The target is a bacterial protein annotated as containing a CMP/dCMP-type deaminase domain. The binding site is made mostly of loops, with a little help from a helix and a strand.

Target sequence: MEQKLFQAAKVFMESRYPTGWGGVAALATESGKILISVAPETGNDALSLCMEVGACLEAHKINEKITHSLCICRESEHSNILILTPCGICQERLSYWGGDVLVAVSTAENKLLFKPLRELMPYHWSIVNGVQL

The starting design is a 92-residue minibinder: QNFYYKVIVERDGLLLTIYAFVYDKNGRFVDYSQLFFQRNSPLLQYDKMKARRQMSALYRRLLRKQNGKYADELREVAETIRDKIIEVLENQ

Co-folded model of the target and the binder:
Amino acid sequence: MEQKLFQAAKVFMESRYPTGWGGVAALATESGKILISVAPETGNDALSLCMEVGACLEAHKINEKITHSLCICRESEHSNILILTPCGICQERLSYWGGDVLVAVSTAENKLLFKPLRELMPYHWSIVNGVQL
Amino acid sequence: QNFYYKVIVERDGLLLTIYAFVYDKNGRFVDYSQLFFQRNSPLLQYDKMKARRQMSALYRRLLRKQNGKYADELREVAETIRDKIIEVLENQ
């Protein structure tokens, strides 16, 4: 699934953003669906949303469990593809599906590496109610 | 030259707001971007990446509104605005 998710995101990013900065989120479901989304291109930062939001909303709409999340970007068509750790807001959104969600993370080597979401949030506040991510 | 722009920088405490407005040759408003930054942010390289991302988005919106016309000029407008924003970020 990890390589399949990366290829789906890469192919979509190259098609949707042939030049300039591009960024794509690809989320996998328990049934093996791949949900792809992009950030809105609004001009107002107050309306800004993470790349993952569209795919998270689609997973809620179709009532399917997310198992994997991957975000990529590149500065331009001449730049290497970078793997982006989800921001803190998107980590919290993904926690709806539990701490076993595998999330692609940024590394110094810029390699494809997935970690359980719980490793990104080891002190998540839910622990005060006896719930470990 | 079919387009012109205005860049406005507002500073209020720790908030830095940068506006970019684009107009056609008849002075009609075409589109804008509004970016929020923290003044003297420790994440300057992230802020620069955000500026590049947002000006790529502005270019694509402008091009769409012009039905694919003036691509070279609109790209130059967006890149010039991007460079001005980066200069503001570097010289806080």

The binder's third strand runs along the target's Gly43 to Ala46 loop, while its first helix faces the target's Tyr17, Trp21, Glu41 and Glu75. Every structure and outcome here comes from computational models, and none has been checked in the lab. Each round makes its substitutions in the current lead, the best design so far, and is judged against it.

In round 1, what does R75A do?

Prediction: The modelled interface is essentially unchanged, and the starting design remains the lead. The binder's Arg75, on the second helix, only grazes the target's Thr19, and alanine makes no lasting contact. This arginine appears to contribute little.

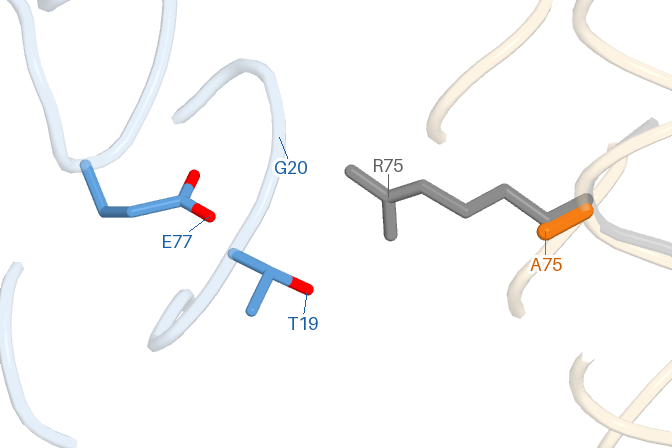
R75A near the target's Thr19, Gly20 and Glu77, with the old side chain in gray, the new one in orange and target residues in blue. These views use one predicted model apiece and draw its polar contacts as dashes; the discussion ignores those that don't recur across predictions.

How does A57L/R61Q fare in round 2?

Prediction: The effect is strongly negative, and the pair is dropped. On the binder's first helix, Ala57 rests against the target's Glu41, and Arg61 hydrogen bonds to that glutamate's backbone. The variant cannot be placed reliably on the target. Leucine may crowd a tight spot, or glutamine may be too short for the bond.

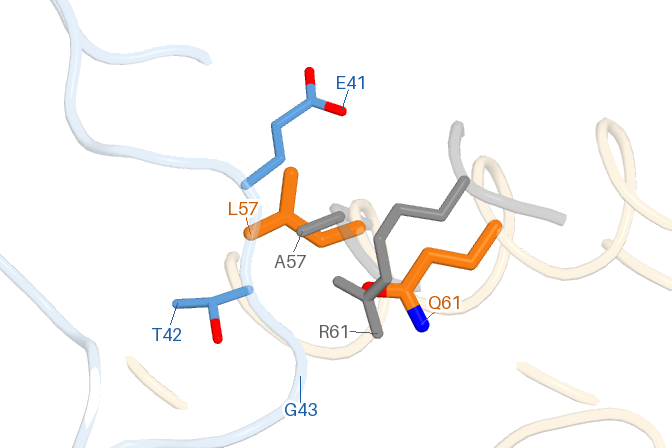
A57L/R61Q beside the target's Glu41, Thr42 and Gly43.

What comes of Q34L/R64P in round 3?

Prediction: The modelled interface improves, and this becomes the current lead. On the binder's third strand, Leu34 gives up glutamine's hydrogen bond to the target's Asn44 but still lies against it, and keeps the backbone pairing with Gly43 and Asp45. On the first helix, the binder's Arg64 sits near the target's positively charged Arg16, whereas proline makes no lasting contact. Relief of that repulsion may help, though either substitution could be responsible.

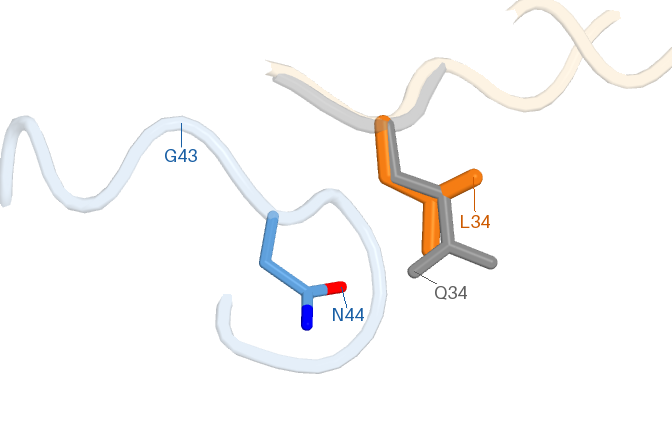
Q34L next to the target's Gly43 and Asn44.

Round 4 tries L35M. What happens?

Prediction: The variant is expected to be a much weaker binder and is set aside. The binder's Leu35, on the third strand, only brushes the target's Asp45, yet with methionine the model finds no dependable binding position. So slight a contact does not explain this. Leucine may help hold the strand in shape.

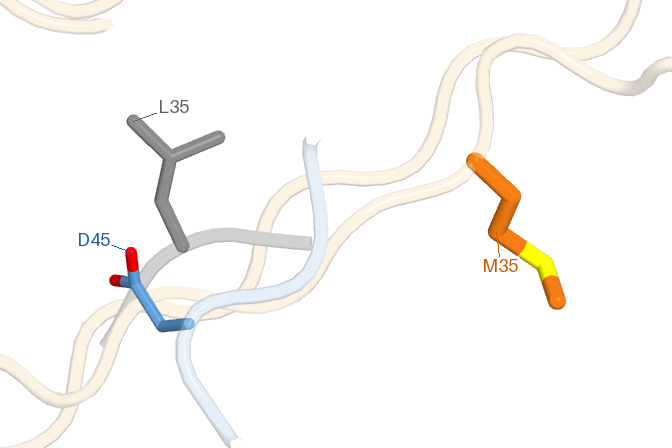
L35M near the target's Asp45, with the variant overlaid on the earlier design's pose.

And L35M/E79D, in round 5?

Prediction: The effect is again strongly negative, so the lead stands. The binder's Glu79, on the second helix, has no regular contact with the target, and the variant's placement is again uncertain. L35M does comparable damage alone, so this says little about Asp79 except that it offers no rescue.

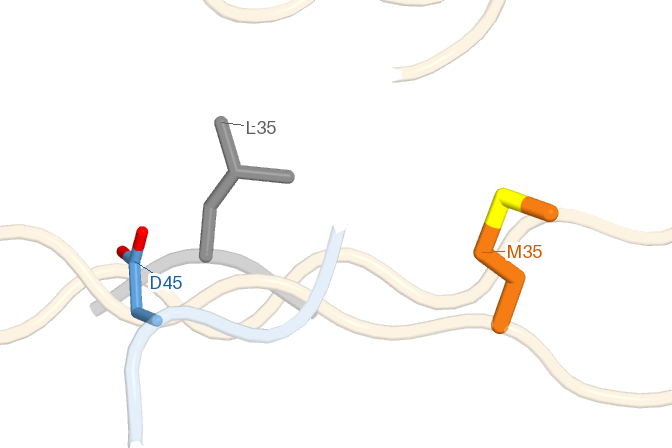
L35M in the round 5 variant, superimposed on the earlier design's pose, by the target's Asp45.

Where does R52L/R61V take round 6?

Prediction: The modelled interface deteriorates sharply, and neither substitution is kept. The binder's Arg52, on the first helix, forms a salt bridge with the target's Glu75, while Arg61 bonds to the Glu41 backbone and leans on Thr42. Leucine and valine can supply neither charge nor side-chain hydrogen bonds, which plausibly explains why no convincing complex emerges.

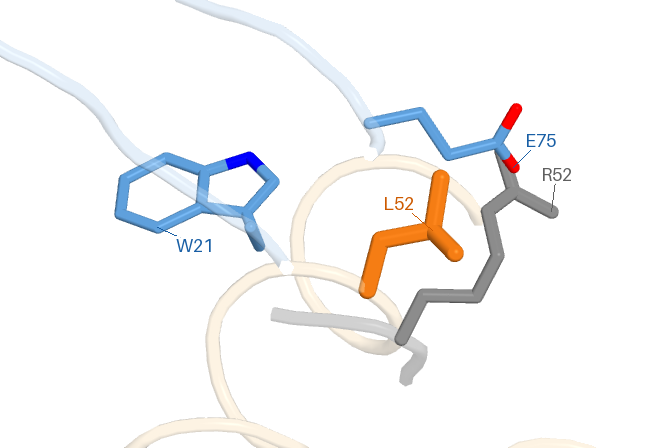
R52L with the target's Trp21 and Glu75.

What is the effect of S33H/R60L in round 7?

Prediction: A far weaker binder is expected, and the lead is unchanged. The binder's Ser33, on the third strand, just reaches the target's Gly43. Arg60, on the first helix, does much more: despite the like charge of Arg16 nearby, it lies against Tyr17, bonds to the Trp21 backbone and forms a salt bridge with Glu41. The variant has no reliable placement. Losing that network is the likelier cause, although histidine may contribute.

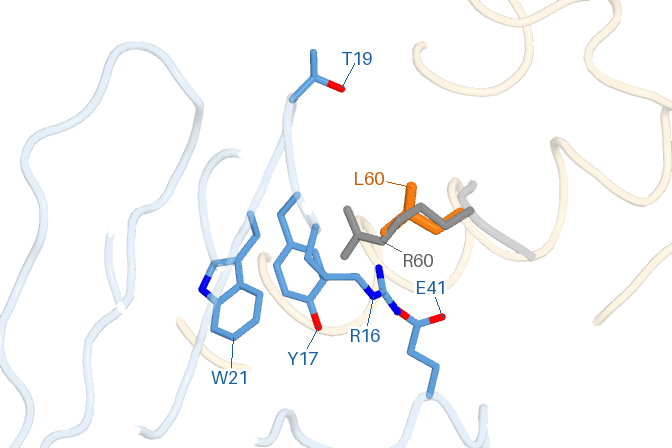
R60L among the target's Arg16, Tyr17, Thr19, Trp21 and Glu41.

How does round 8 turn out with A57L/R60W?

Prediction: The effect is heavily negative, and the pair is discarded. Both binder positions meet the target's Glu41, and with these bulky replacements the model cannot settle on a complex. Tryptophan cannot reproduce the salt bridge, and leucine may not fit where alanine does. A57L is never tried alone, so its share is unknown.

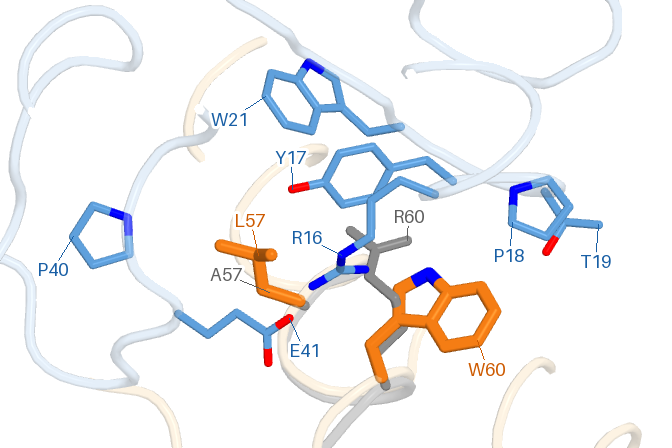
A57L/R60W with the target's Arg16, Tyr17, Thr19, Trp21 and Glu41.

Round 9 brings Q54F/V77T. With what result?

Prediction: This is expected to be a stronger binder, and it takes over as the current lead. On the binder's first helix, Gln54 hardly reaches the target's Gly43 and Asp45, while phenylalanine sits against both. Glycine leaves backbone exposed, a good surface for a flat ring. Binder position 77, on the second helix, makes no lasting contact as valine or threonine, and a hydrogen bond from the binder's Tyr32 to the target's Asn44 disappears. The ring is the likelier source of the gain, though it is not isolated.

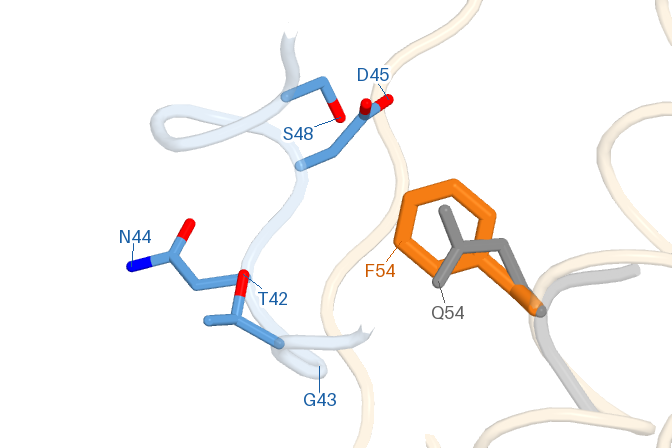
Q54F by the target's Thr42, Gly43, Asn44, Asp45 and Ser48.

What about L34F/R60A in round 10?

Prediction: The modelled interface deteriorates badly, so the lead stays. The binder's Phe34 keeps leucine's backbone pairing and its contact with the target's Asn44. Ala60, however, loses everything arginine has with the target's Tyr17, Glu41 and the backbone of Thr19 and Trp21. That points to position 60, without clearing Phe34.

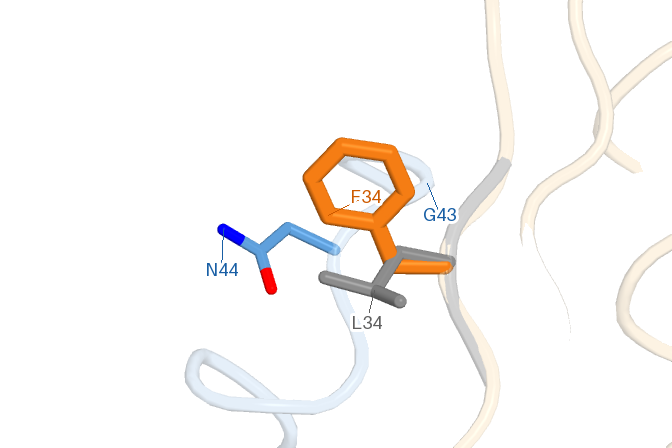
L34F alongside the target's Gly43 and Asn44.

What does Y32L do in round 11?

Prediction: The effect is negative, and tyrosine is retained. The binder's Tyr32, on the third strand, skims the target's Gly43 and Asn44, while leucine skims only Gly43. Elsewhere, the binder's Lys50 gains packing against the target's Asp45, and the binder's Arg75 gains a salt bridge to Glu77. These contacts do not readily account for the decline.

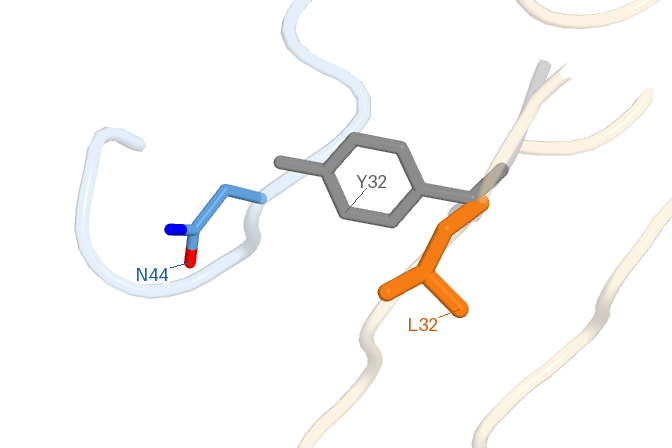
Y32L near the target's Asn44.

How does L35Q/M49I perform in round 12?

Prediction: Binding is expected to be much weaker, and the lead holds. The binder's Gln35 brushes the target's Asp45 just as leucine does. On the first helix, Met49 lightly touches the target's Trp21, Cys73 and Glu75, but the shorter isoleucine reaches only Glu75. The binder's Tyr32 regains its bond to Asn44. These shifts are small for such a loss, which may instead reflect the sensitivity of position 35.

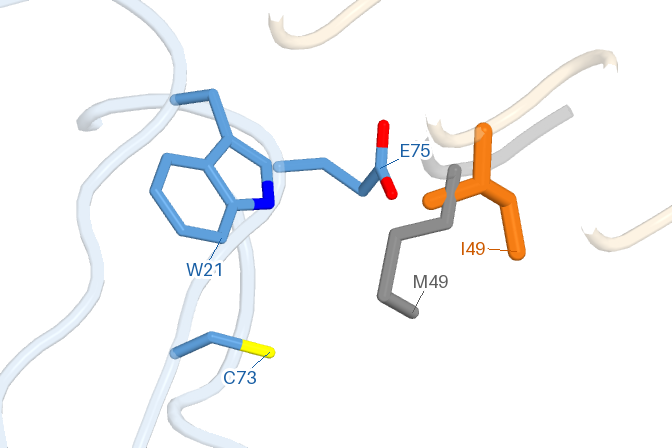
M49I facing the target's Trp21, Cys73 and Glu75.

Round 13 makes the single substitution R61M. What follows?

Prediction: The effect is strongly negative, and arginine stays. Methionine is long and flexible, but its side chain cannot donate the hydrogen bond that the binder's Arg61 makes to the target's Glu41 backbone, and no trustworthy complex is found. This isolates position 61, whose replacement could also be enough to explain rounds 2 and 6.

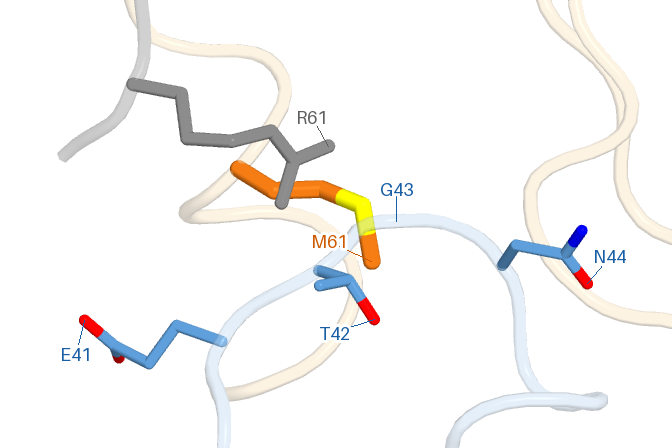
R61M by the target's Glu41, Thr42, Gly43 and Asn44, with the variant overlaid on the earlier design's pose.

What does L35Y/F36N yield in round 14?

Prediction: The modelled interface deteriorates greatly, and both substitutions are dropped. The binder's Tyr35 still only grazes the target's Asp45. Next along the strand, Asn36 keeps the backbone hydrogen bond to Asp45 but loses phenylalanine's packing against Asp45 and Ala46. The binder's Phe54 also loses contact with Gly43. Reduced nonpolar contact is a plausible cause, as is disturbing Leu35.

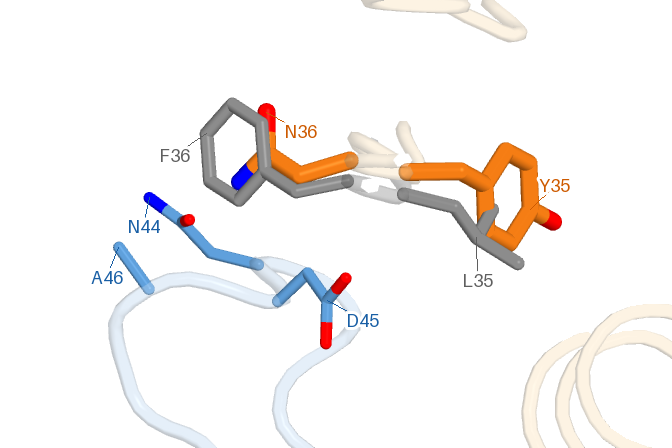
L35Y/F36N along the target's Asn44, Asp45 and Ala46.

How does F54D fare in round 15?

Prediction: A much weaker binder is expected, so phenylalanine remains. The binder's Asp54 loses the ring's contact with the target's Gly43 and Asp45, and puts a negative charge beside Asp45. Lost packing and repulsion probably both count.

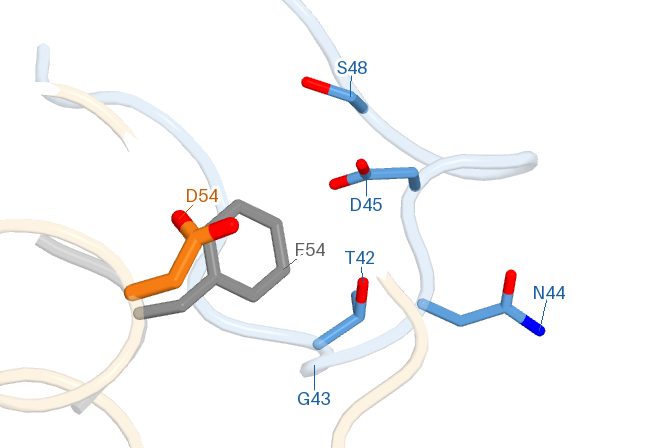
F54D near the target's Thr42, Gly43, Asn44, Asp45 and Ser48.

What happens with R52K in round 16?

Prediction: The effect is positive, and the variant becomes the current lead. Like arginine, the binder's Lys52 lies against the target's Glu75 and forms a salt bridge with it. The contacts do not show why lysine is preferred, but both residues offer a positive charge to an acidic partner.

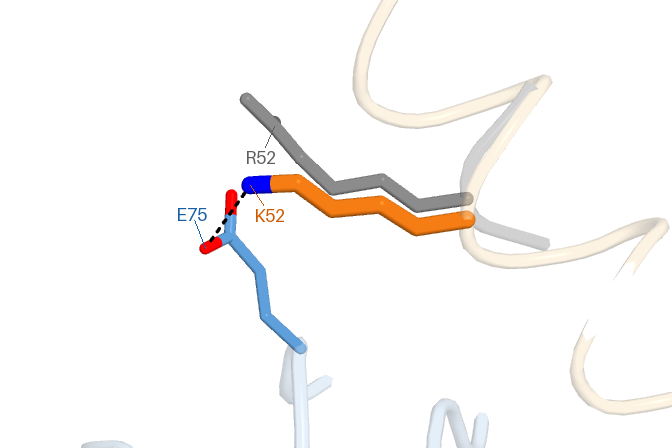
R52K beside the target's Glu75.

And how does R53Y/R60H do in round 17?

Prediction: The modelled interface deteriorates, and the pair is not adopted. On the binder's first helix, Tyr53 keeps arginine's contact with the target's Trp21 and adds a hydrogen bond to the Pro40 backbone. His60 rests against Tyr17 and Glu41 and bonds to Glu41 and the Thr19 backbone, but loses the salt bridge and the bond to Trp21. The decline is milder than with the other replacements at position 60, perhaps because some polar contacts survive, though the partner substitutions differ too.

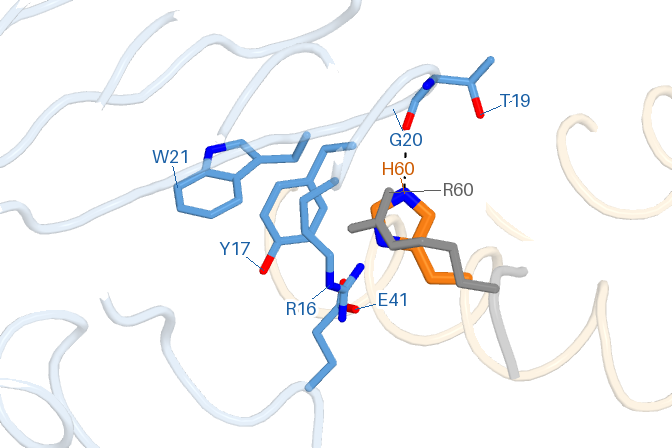
R60H with the target's Arg16, Tyr17, Thr19, Gly20, Trp21 and Glu41.

The best design is the lead from round 16, carrying Q34L/R52K/Q54F/R64P/V77T. It is predicted to be a far stronger binder than the start, and its interface is modelled with confidence.

Final sequence: QNFYYKVIVERDGLLLTIYAFVYDKNGRFVDYSLLFFQRNSPLLQYDKMKAKRFMSALYRRLLPKQNGKYADELRETAETIRDKIIEVLENQ

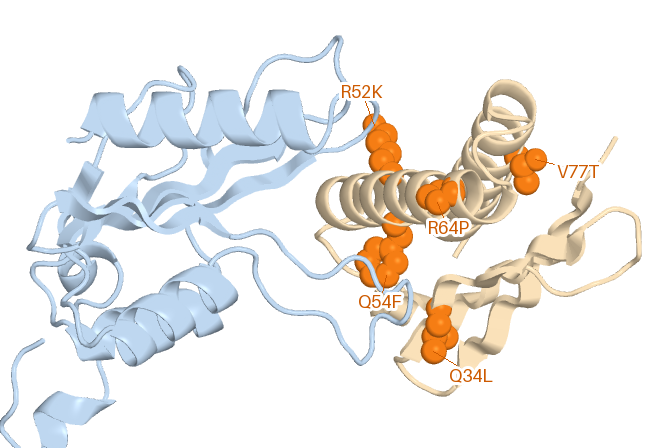
The whole final complex, with the target in pale blue, the binder in pale orange and side chains that differ from the start as orange spheres.

So what does this target want? The predictions favor a binder strand that pairs with the target's Gly43 and Asp45 backbone, with Leu34 against Asn44 and Phe36 against Asp45 and Ala46. The ring of the binder's Phe54 covers the same loop.

On the binder's first helix, they favor positive side chains facing the target's acids: Lys50 at Asp45, Lys52 at Glu75, and Arg60 and Arg61 at Glu41, where the arginines also bond to loop backbone. The binder's Met49, Arg53 and Ser56 gather around the target's Trp21, and the small Ala57 sits against Glu41.

The predictions argue against a negative charge at binder position 54 and against replacing Arg60 or Arg61. Enlarging Ala57 and placing a positive residue at 64, near the target's Arg16, are suspect but not tested alone. The binder's Leu35 and Tyr32 are also best kept, even though they hardly touch the target.